The starting design is a nanobody (VHH) aimed at an Hpt domain-containing protein from an unclassified Clostridium, and it has no well-defined position on that target. All structures and binding effects here are predictions from modelled interfaces, not measurements.

Target: MNENFKTALVEAGVDVEGSIRRFCGNEGLYEKFLMKFLADDNFDKMEPAFRDNDFDTALIAAHTLKGVSANLGINRVYEIASEIVNLIRNEKYEDAKGLYNNFENAYKEIYQIIEHEQR

Starting nanobody: EVQLVESGGGLVQPGGSLRLSCAASGRTDSIFLNGWFRQAPGKGRELVASIFGSDDSTYYPDSVEGRFTISRDNAKRMVYLQMNSLRAEDTAVYYCAALSVDYDGDAFRYWGQGTQVTVSS

Computed backbone of the complex, before any changes:
Amino acid sequence: MNENFKTALVEAGVDVEGSIRRFCGNEGLYEKFLMKFLADDNFDKMEPAFRDNDFDTALIAAHTLKGVSANLGINRVYEIASEIVNLIRNEKYEDAKGLYNNFENAYKEIYQIIEHEQR
Amino acid sequence: EVQLVESGGGLVQPGGSLRLSCAASGRTDSIFLNGWFRQAPGKGRELVASIFGSDDSTYYPDSVEGRFTISRDNAKRMVYLQMNSLRAEDTAVYYCAALSVDYDGDAFRYWGQGTQVTVSS
């Protein structure tokens, strides 16, 4: 795993070492799973779902991103996705919509780091 | 909870083939990654194959690439490792492993008890 890439992830709040332990110390496997983050389309469903007040779709997408982020150690995305899930489940829909910009910023930061390493 | 049980280990001559099986039980819907690891005497545990639950894409280290193939059968809740062109250095205890996510998004790692593979002339 490239040291500049690892440093960029750590500076963005990713728990790289804890995640590698979850993959039994295999950095190559962890890195392959990180690259799958670029192929996940659940984020693209979030904004239209909120715009259309389709909170069932928003919940499914946020819950999936929560799980993916937990496995990859992407703590900022995990924390915001978790709160969106909790707010939707408690029928606090406007509060959930209010988190979208923070969620988008956290997601795109990580996406750009991974995309840059892939070239 | 997920429980994993390996089978199919044994003694085989160099150049031979062996197929390992891993039966999964419990909440297997939460498994996103299955893997096979091995541990030779006096060595650390190393990955030899993995398969992603979402799209069946695979990963192999160079030491086994082209010789080992991981596959799964969701209907039977089975994961397999086909080992071909076996060498003495493939002698090890082989472990099935799974990574899963619980209802709150927390990740967990599960292991089987292991099955011995011995490659000897």

Numbering is sequential along each chain rather than by an antibody scheme. Substitutions are always in the binder, and each trial is compared with the parent sequence, the best design so far.

## Trial 1: Ser57Arg + Tyr59Thr

Ser57Arg + Tyr59Thr, both in CDR2, is predicted to weaken affinity for the target. The pair adds a positive charge and removes an aromatic ring, but neither version docks convincingly, so contacts cannot explain the loss.

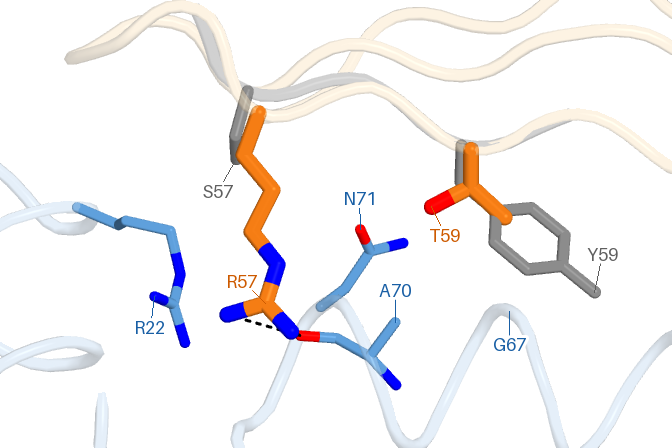
Ser57Arg + Tyr59Thr near target Arg22, Gly67, Ala70 and Asn71, with the old binder overlaid on the new pose; old side chains are gray, new ones orange and target residues blue. Throughout, dashed lines are the polar contacts of just the one model drawn; the discussion ignores those that don't recur across predictions.

## Trial 2: Tyr59Glu

Given Tyr59Glu, predicted binding drops. A flexible acid replaces the ring, again with no reliable pose to interpret. The starting design remains the parent sequence.

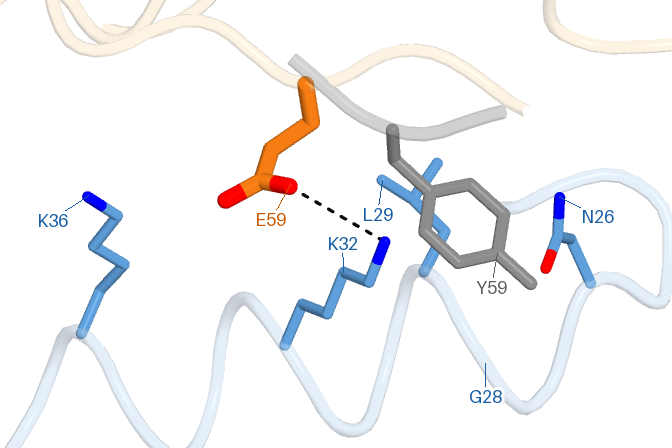
Tyr59Glu with target Asn26, Gly28, Leu29, Lys32 and Lys36.

## Trial 3: Phe52Gln + Tyr103Asn

In the presence of Phe52Gln + Tyr103Asn, modelled binding appears diminished. Aromatics in CDR2 and CDR3 become polar amides, and the placement stays too uncertain to say which matters. Neither is kept.

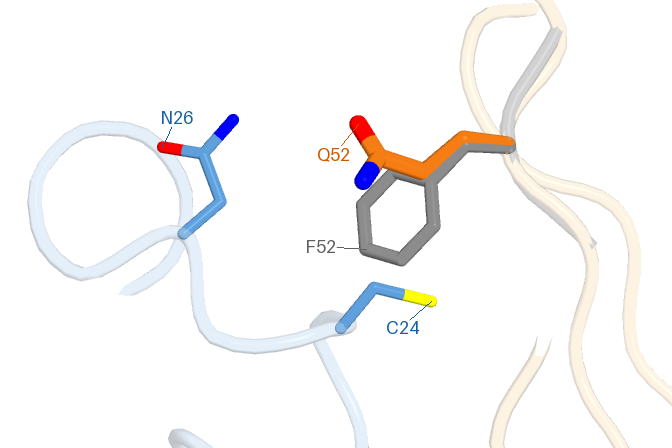
Phe52Gln near target Cys24 and Asn26, with the old binder overlaid on the new pose.

## Trial 4: Leu99Ile + Ala107Gly

Leu99Ile + Ala107Gly greatly improves predicted affinity. The binder now settles on a mostly helical surface, with CDR3 Ile99 against target Phe23 and the Gly107 backbone hydrogen-bonded to target Asn71. Beta-branched isoleucine may steady the loop, while losing a methyl may let the backbone approach, though their shares cannot be separated. This becomes the parent sequence.

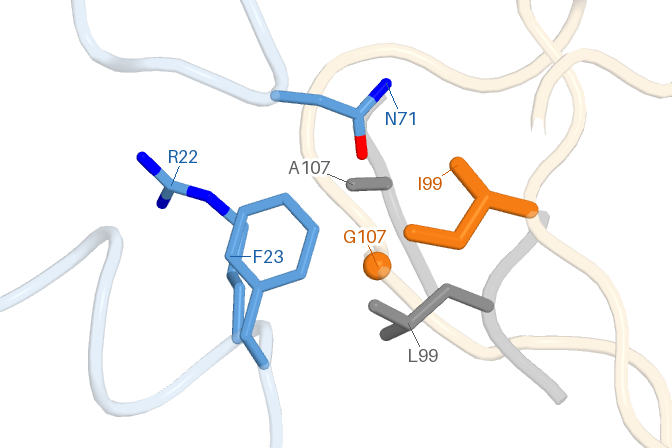
Leu99Ile + Ala107Gly with target Arg22, Phe23 and Asn71.

## Trial 5: Phe52Leu + Gly105Asn + Gly107Tyr

With Phe52Leu + Gly105Asn + Gly107Tyr, computed binding drops sharply, and the defined pose is lost. In the parent sequence, Phe52 lies against target Lys32, Phe33 and Lys36, Gly105 grazes target Arg22, Ala70 and Asn71, and Gly107 bonds to that same asparagine. Removing the ring or crowding either glycine site could be responsible.

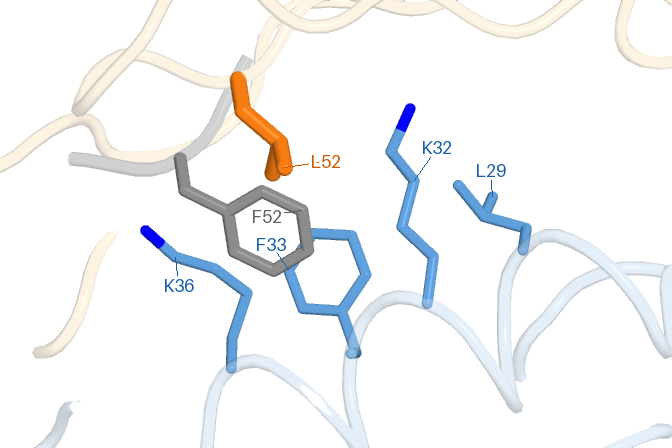
Phe52Leu with target Leu29, Lys32, Phe33 and Lys36.

## Trial 6: Tyr59Met

In the presence of Tyr59Met, modelled binding appears greatly diminished. Tyr59 rests on target Gly28 and Leu29, whereas the methionine variant finds no dependable position. A helix glycine leaves a flat patch that suits a ring, so hydrophobicity alone is probably insufficient.

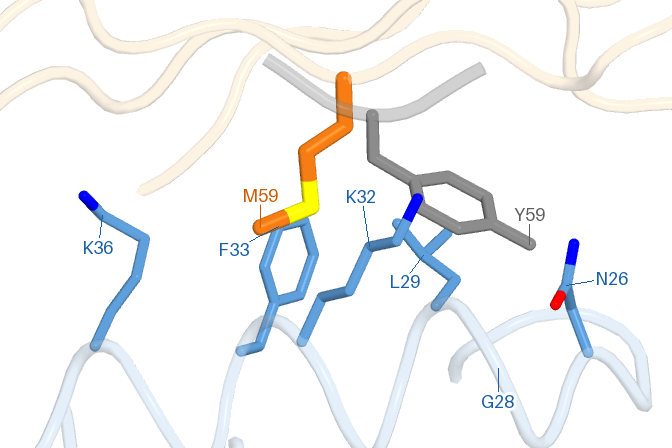
Tyr59Met with target Gly28, Leu29 and their neighbours.

## Trial 7: Phe32Tyr + Tyr59His

Phe32Tyr + Tyr59His leaves predicted affinity about as it is. CDR1 Tyr32 keeps phenylalanine's contacts with target Phe33 and Val68, and His59 still covers target Gly28 and Leu29. That fits a preference for a flat ring at 59. The parent sequence stays.

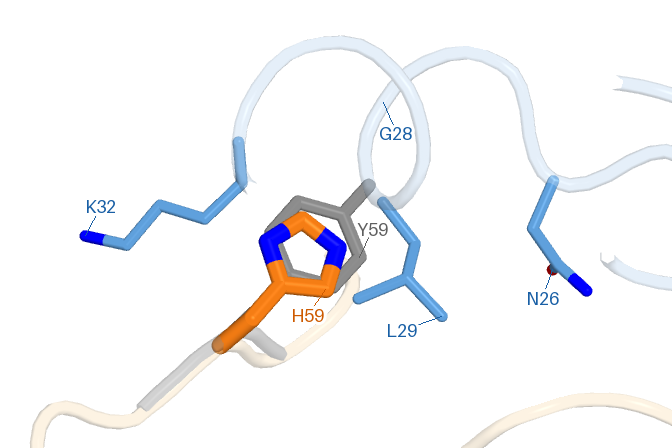
Tyr59His with target Asn26, Gly28, Leu29 and Lys32.

## Trial 8: Phe32Val + Phe52Leu

Given Phe32Val + Phe52Leu, predicted binding falls steeply. Both original rings press on target Phe33, and with both replaced the binder no longer docks clearly. The smaller side chains may underfill this patch, but neither can be blamed individually.

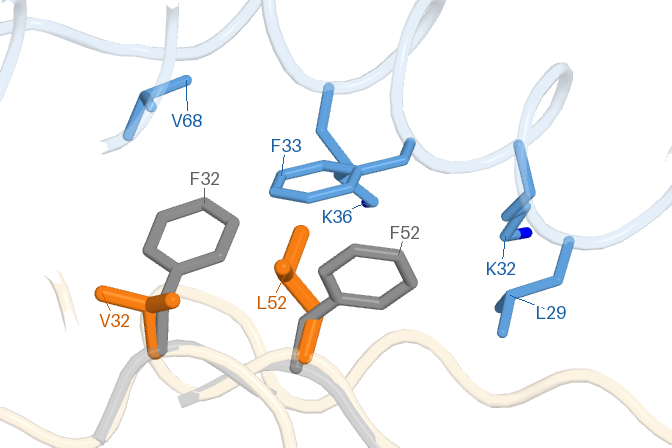
Phe32Val + Phe52Leu overlaid on the earlier pose, with target Leu29, Lys32, Phe33, Lys36 and Val68.

## Trial 9: Ser57Asp

With Ser57Asp, modelled binding appears enhanced. Serine hydrogen-bonds to target Lys36, whereas aspartate forms salt bridges with both target Lys32 and Lys36 and packs against the latter. The lysines sit one helical turn apart, so one carboxylate can reach both, which likely explains the gain. Asp57 joins the parent sequence.

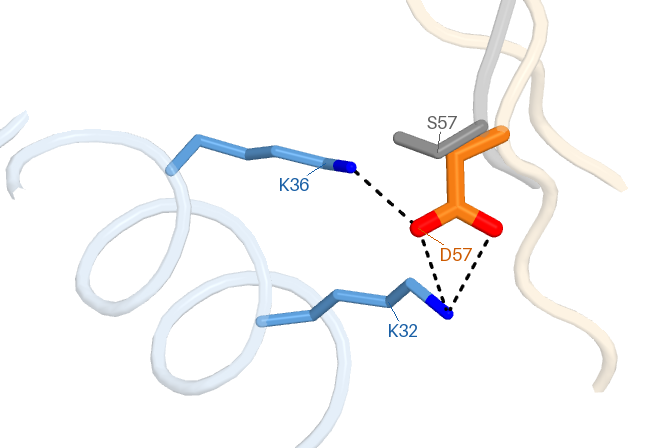
Ser57Asp with target Lys32 and Lys36.

## Trial 10: Tyr103Phe

Tyr103Phe leaves predicted affinity essentially unchanged. Either ring only brushes target Asn71, so the hydroxyl seems to contribute little. Tyr103 stays.

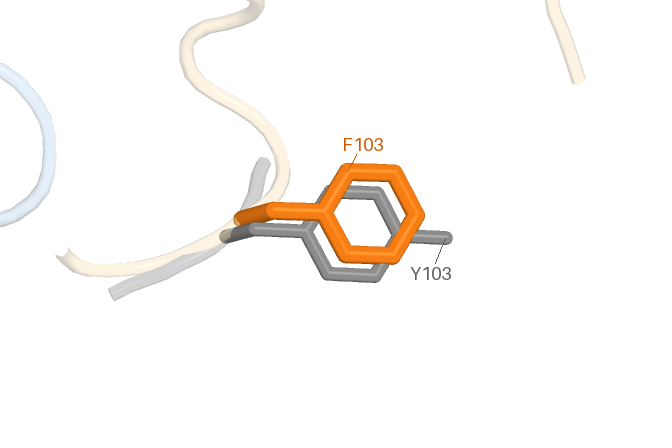
Tyr103Phe, with no target residue close enough to be drawn.

## Trial 11: Leu33Asp + Phe108Trp

Given Leu33Asp + Phe108Trp, computed binding drops heavily. Both original residues pack on target Leu29. Now Asp33 hydrogen-bonds to target Asn71, Trp108 bonds to the backbone of target Arg22, and the pose shifts.

Binder Phe32 trades target Phe33 for Gly67, binder Leu47 trades target Asn26 for Cys24, and binder Phe52 trades target Lys32 for Phe23. The new hydrogen bonds apparently cannot repay the disrupted hydrophobic packing, and the pair is rejected.

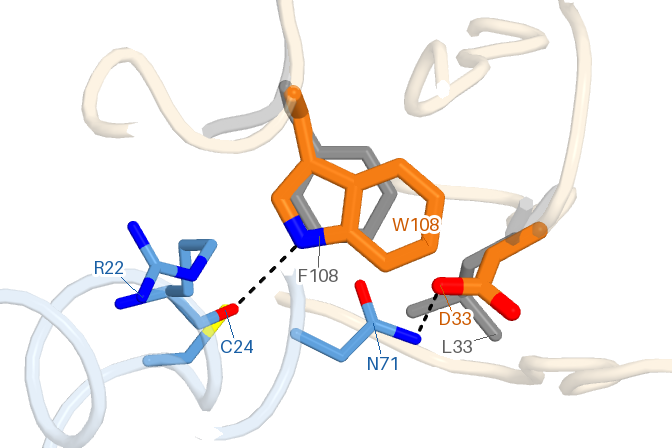
Leu33Asp + Phe108Trp with target Arg22, Cys24 and Asn71, the old binder overlaid on the new pose.

## Trial 12: Tyr59Arg

In the presence of Tyr59Arg, modelled binding appears much diminished. Tyrosine here covers target Gly28, Leu29 and Lys32, while arginine leaves the pose unresolved. Losing the ring is the likely problem, as with methionine, and a positive charge near the target's lysine may add to it.

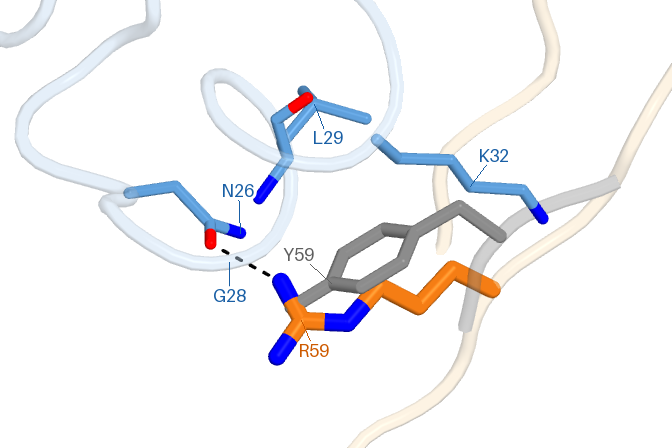
Tyr59Arg with target Asn26, Gly28, Leu29 and Lys32.

## Trial 13: Phe32Arg + Ile99Leu

Phe32Arg + Ile99Leu severely weakens predicted affinity, and the docking becomes uncertain. It puts a charge where phenylalanine meets target Phe33 and Val68, and reverts the isoleucine lying against target Phe23. Either could be costly, so this does not establish that isoleucine is essential.

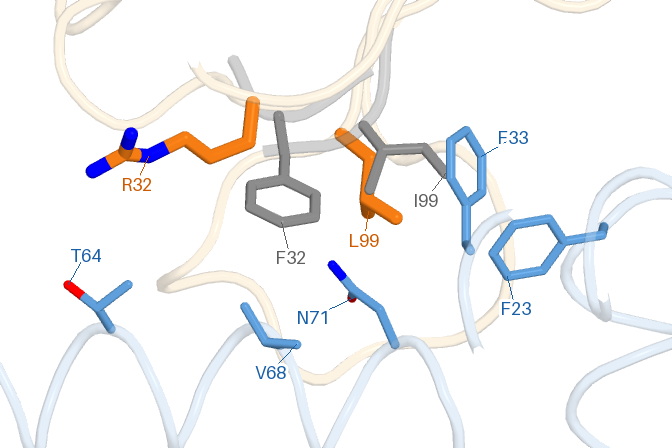
Phe32Arg + Ile99Leu with target Phe23, Phe33, Thr64, Val68 and Asn71.

## Trial 14: Phe32Leu

Given Phe32Leu, predicted binding rises. Leucine keeps the contacts with target Phe33 and Val68, and binder Val101 now reaches target Thr64. Perhaps a somewhat smaller hydrophobe still fills the site while letting CDR3 settle closer. Leu32 is carried forward.

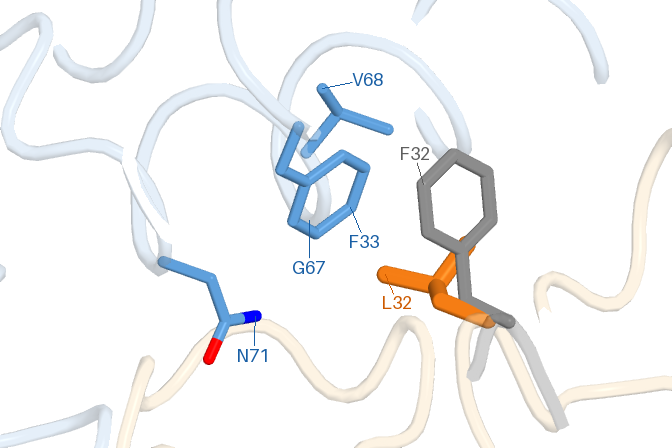
Phe32Leu with target Phe33, Gly67, Val68 and Asn71.

## Trial 15: Asp106Arg

With Asp106Arg, modelled binding appears unaffected. Both side chains only skim target Arg22 and Asn71, which may be why reversing the charge matters so little. The parent sequence is unchanged.

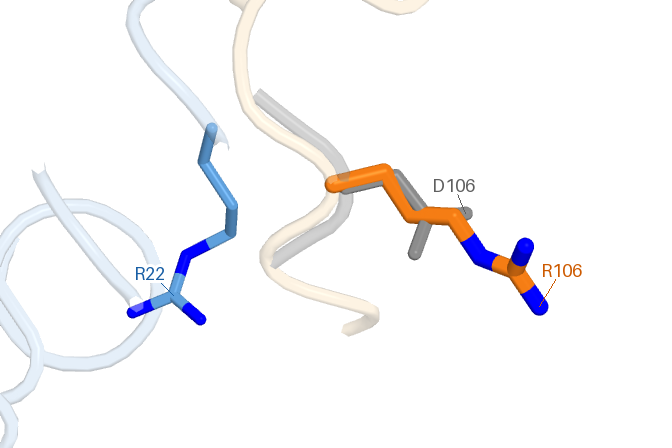
Asp106Arg with target Arg22.

## Trial 16: Val101Met + Tyr103Pro + Asp106Arg

Val101Met + Tyr103Pro + Asp106Arg improves predicted affinity. Met101 keeps valine's contacts with target Thr64 and Gly67 and extends to His63. Pro103 grazes target Ala70 where tyrosine had no lasting contact, and Arg106 remains peripheral. Elsewhere, binder Ser50 meets target Leu29, while binder Phe108 gains packing on target Cys24 and a backbone-to-backbone hydrogen bond with target Arg22.

Since Asp106Arg alone makes little difference, methionine's reach or proline's stiffening of the loop is the likelier cause. All three enter the parent sequence.

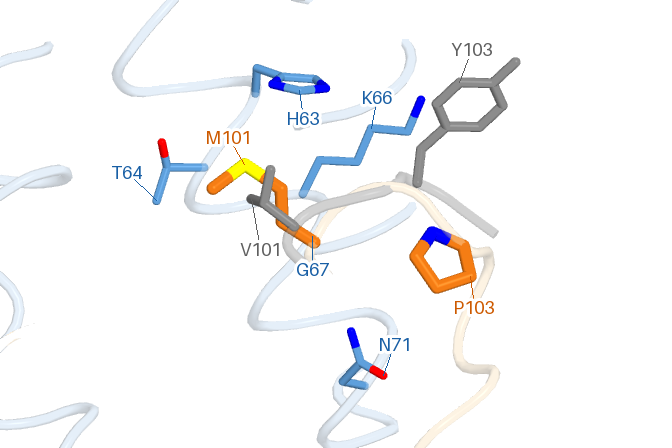
Val101Met + Tyr103Pro with target His63, Thr64, Lys66, Gly67 and Asn71.

## Trial 17: Phe52Leu + Pro103Tyr

Given Phe52Leu + Pro103Tyr, computed binding drops sharply. Leu52 retains target Phe33 and Lys36 but loses Leu29 and Lys32, and Tyr103 makes no steady contact. Binder Met101 leaves target Gly67, and binder Gly105 loses its backbone hydrogen bond to target Arg22.

Binder Asp57 gains packing on target Lys32, but binder Arg106 now presses against the like-charged target Arg22. Phe52Leu accompanies a large predicted loss each time it appears, which points to the ring, although it is never tested alone.

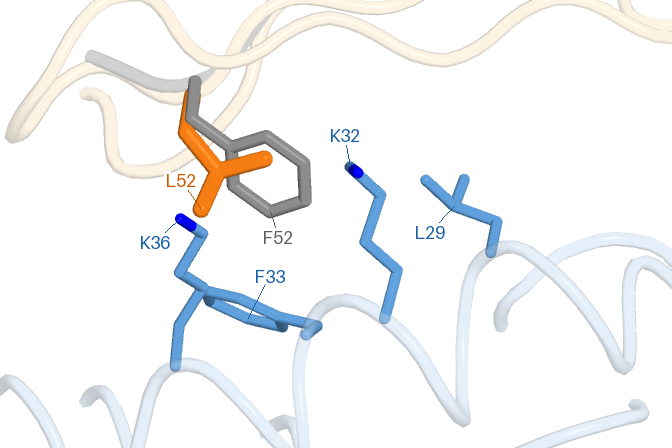
Phe52Leu with target Leu29, Lys32, Phe33 and Lys36.

## The resulting design and what the target wants

The best design comes from trial 16 and carries Phe32Leu + Ser57Asp + Leu99Ile + Val101Met + Tyr103Pro + Asp106Arg + Ala107Gly. It has a confidently modelled interface and is predicted to bind far better than the start.

Final sequence: EVQLVESGGGLVQPGGSLRLSCAASGRTDSILLNGWFRQAPGKGRELVASIFGSDDDTYYPDSVEGRFTISRDNAKRMVYLQMNSLRAEDTAVYYCAAISMDPDGRGFRYWGQGTQVTVSS

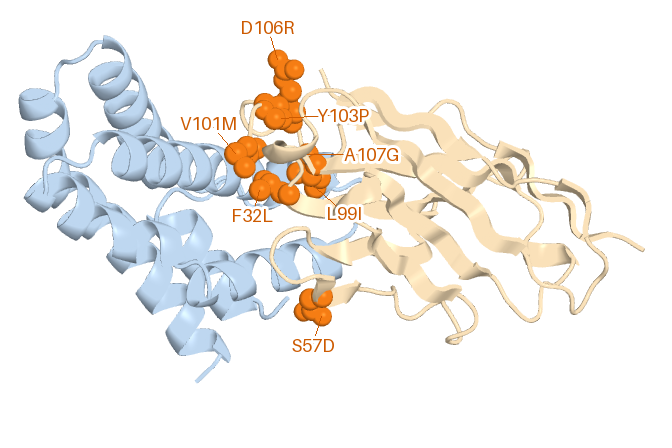
The whole final complex, with the target pale blue, the binder pale orange and side chains that differ from the start as orange spheres.

The predictions favor hydrophobic cover over target Leu29, Phe33 and Val68, supplied by binder Leu32, Leu33, Phe52 and Phe108. They also favor a flat ring at binder position 59, over target Gly28, and an acid at 57 facing target Lys32 and Lys36. Binder Asp55 adds a salt bridge to the latter lysine, while framework Phe37 and Trp111 rest on target Cys24.

In CDR3, the favored combination has Ile99 against target Phe23 and Met101 along target His63, Thr64 and Gly67. Backbone hydrogen bonds run from binder Ser100 and Gly107 to target Asn71, and from binder Gly105 and Phe108 to target Arg22. Binder positions 103 and 106 make little direct contact, though proline at 103 may help shape the loop.

The clearest thing to avoid is a non-aromatic residue at binder position 59. On evidence from combined substitutions only, the predictions also disfavor replacing Phe52, charging binder positions 32 or 33, and enlarging the CDR3 glycines or Phe108.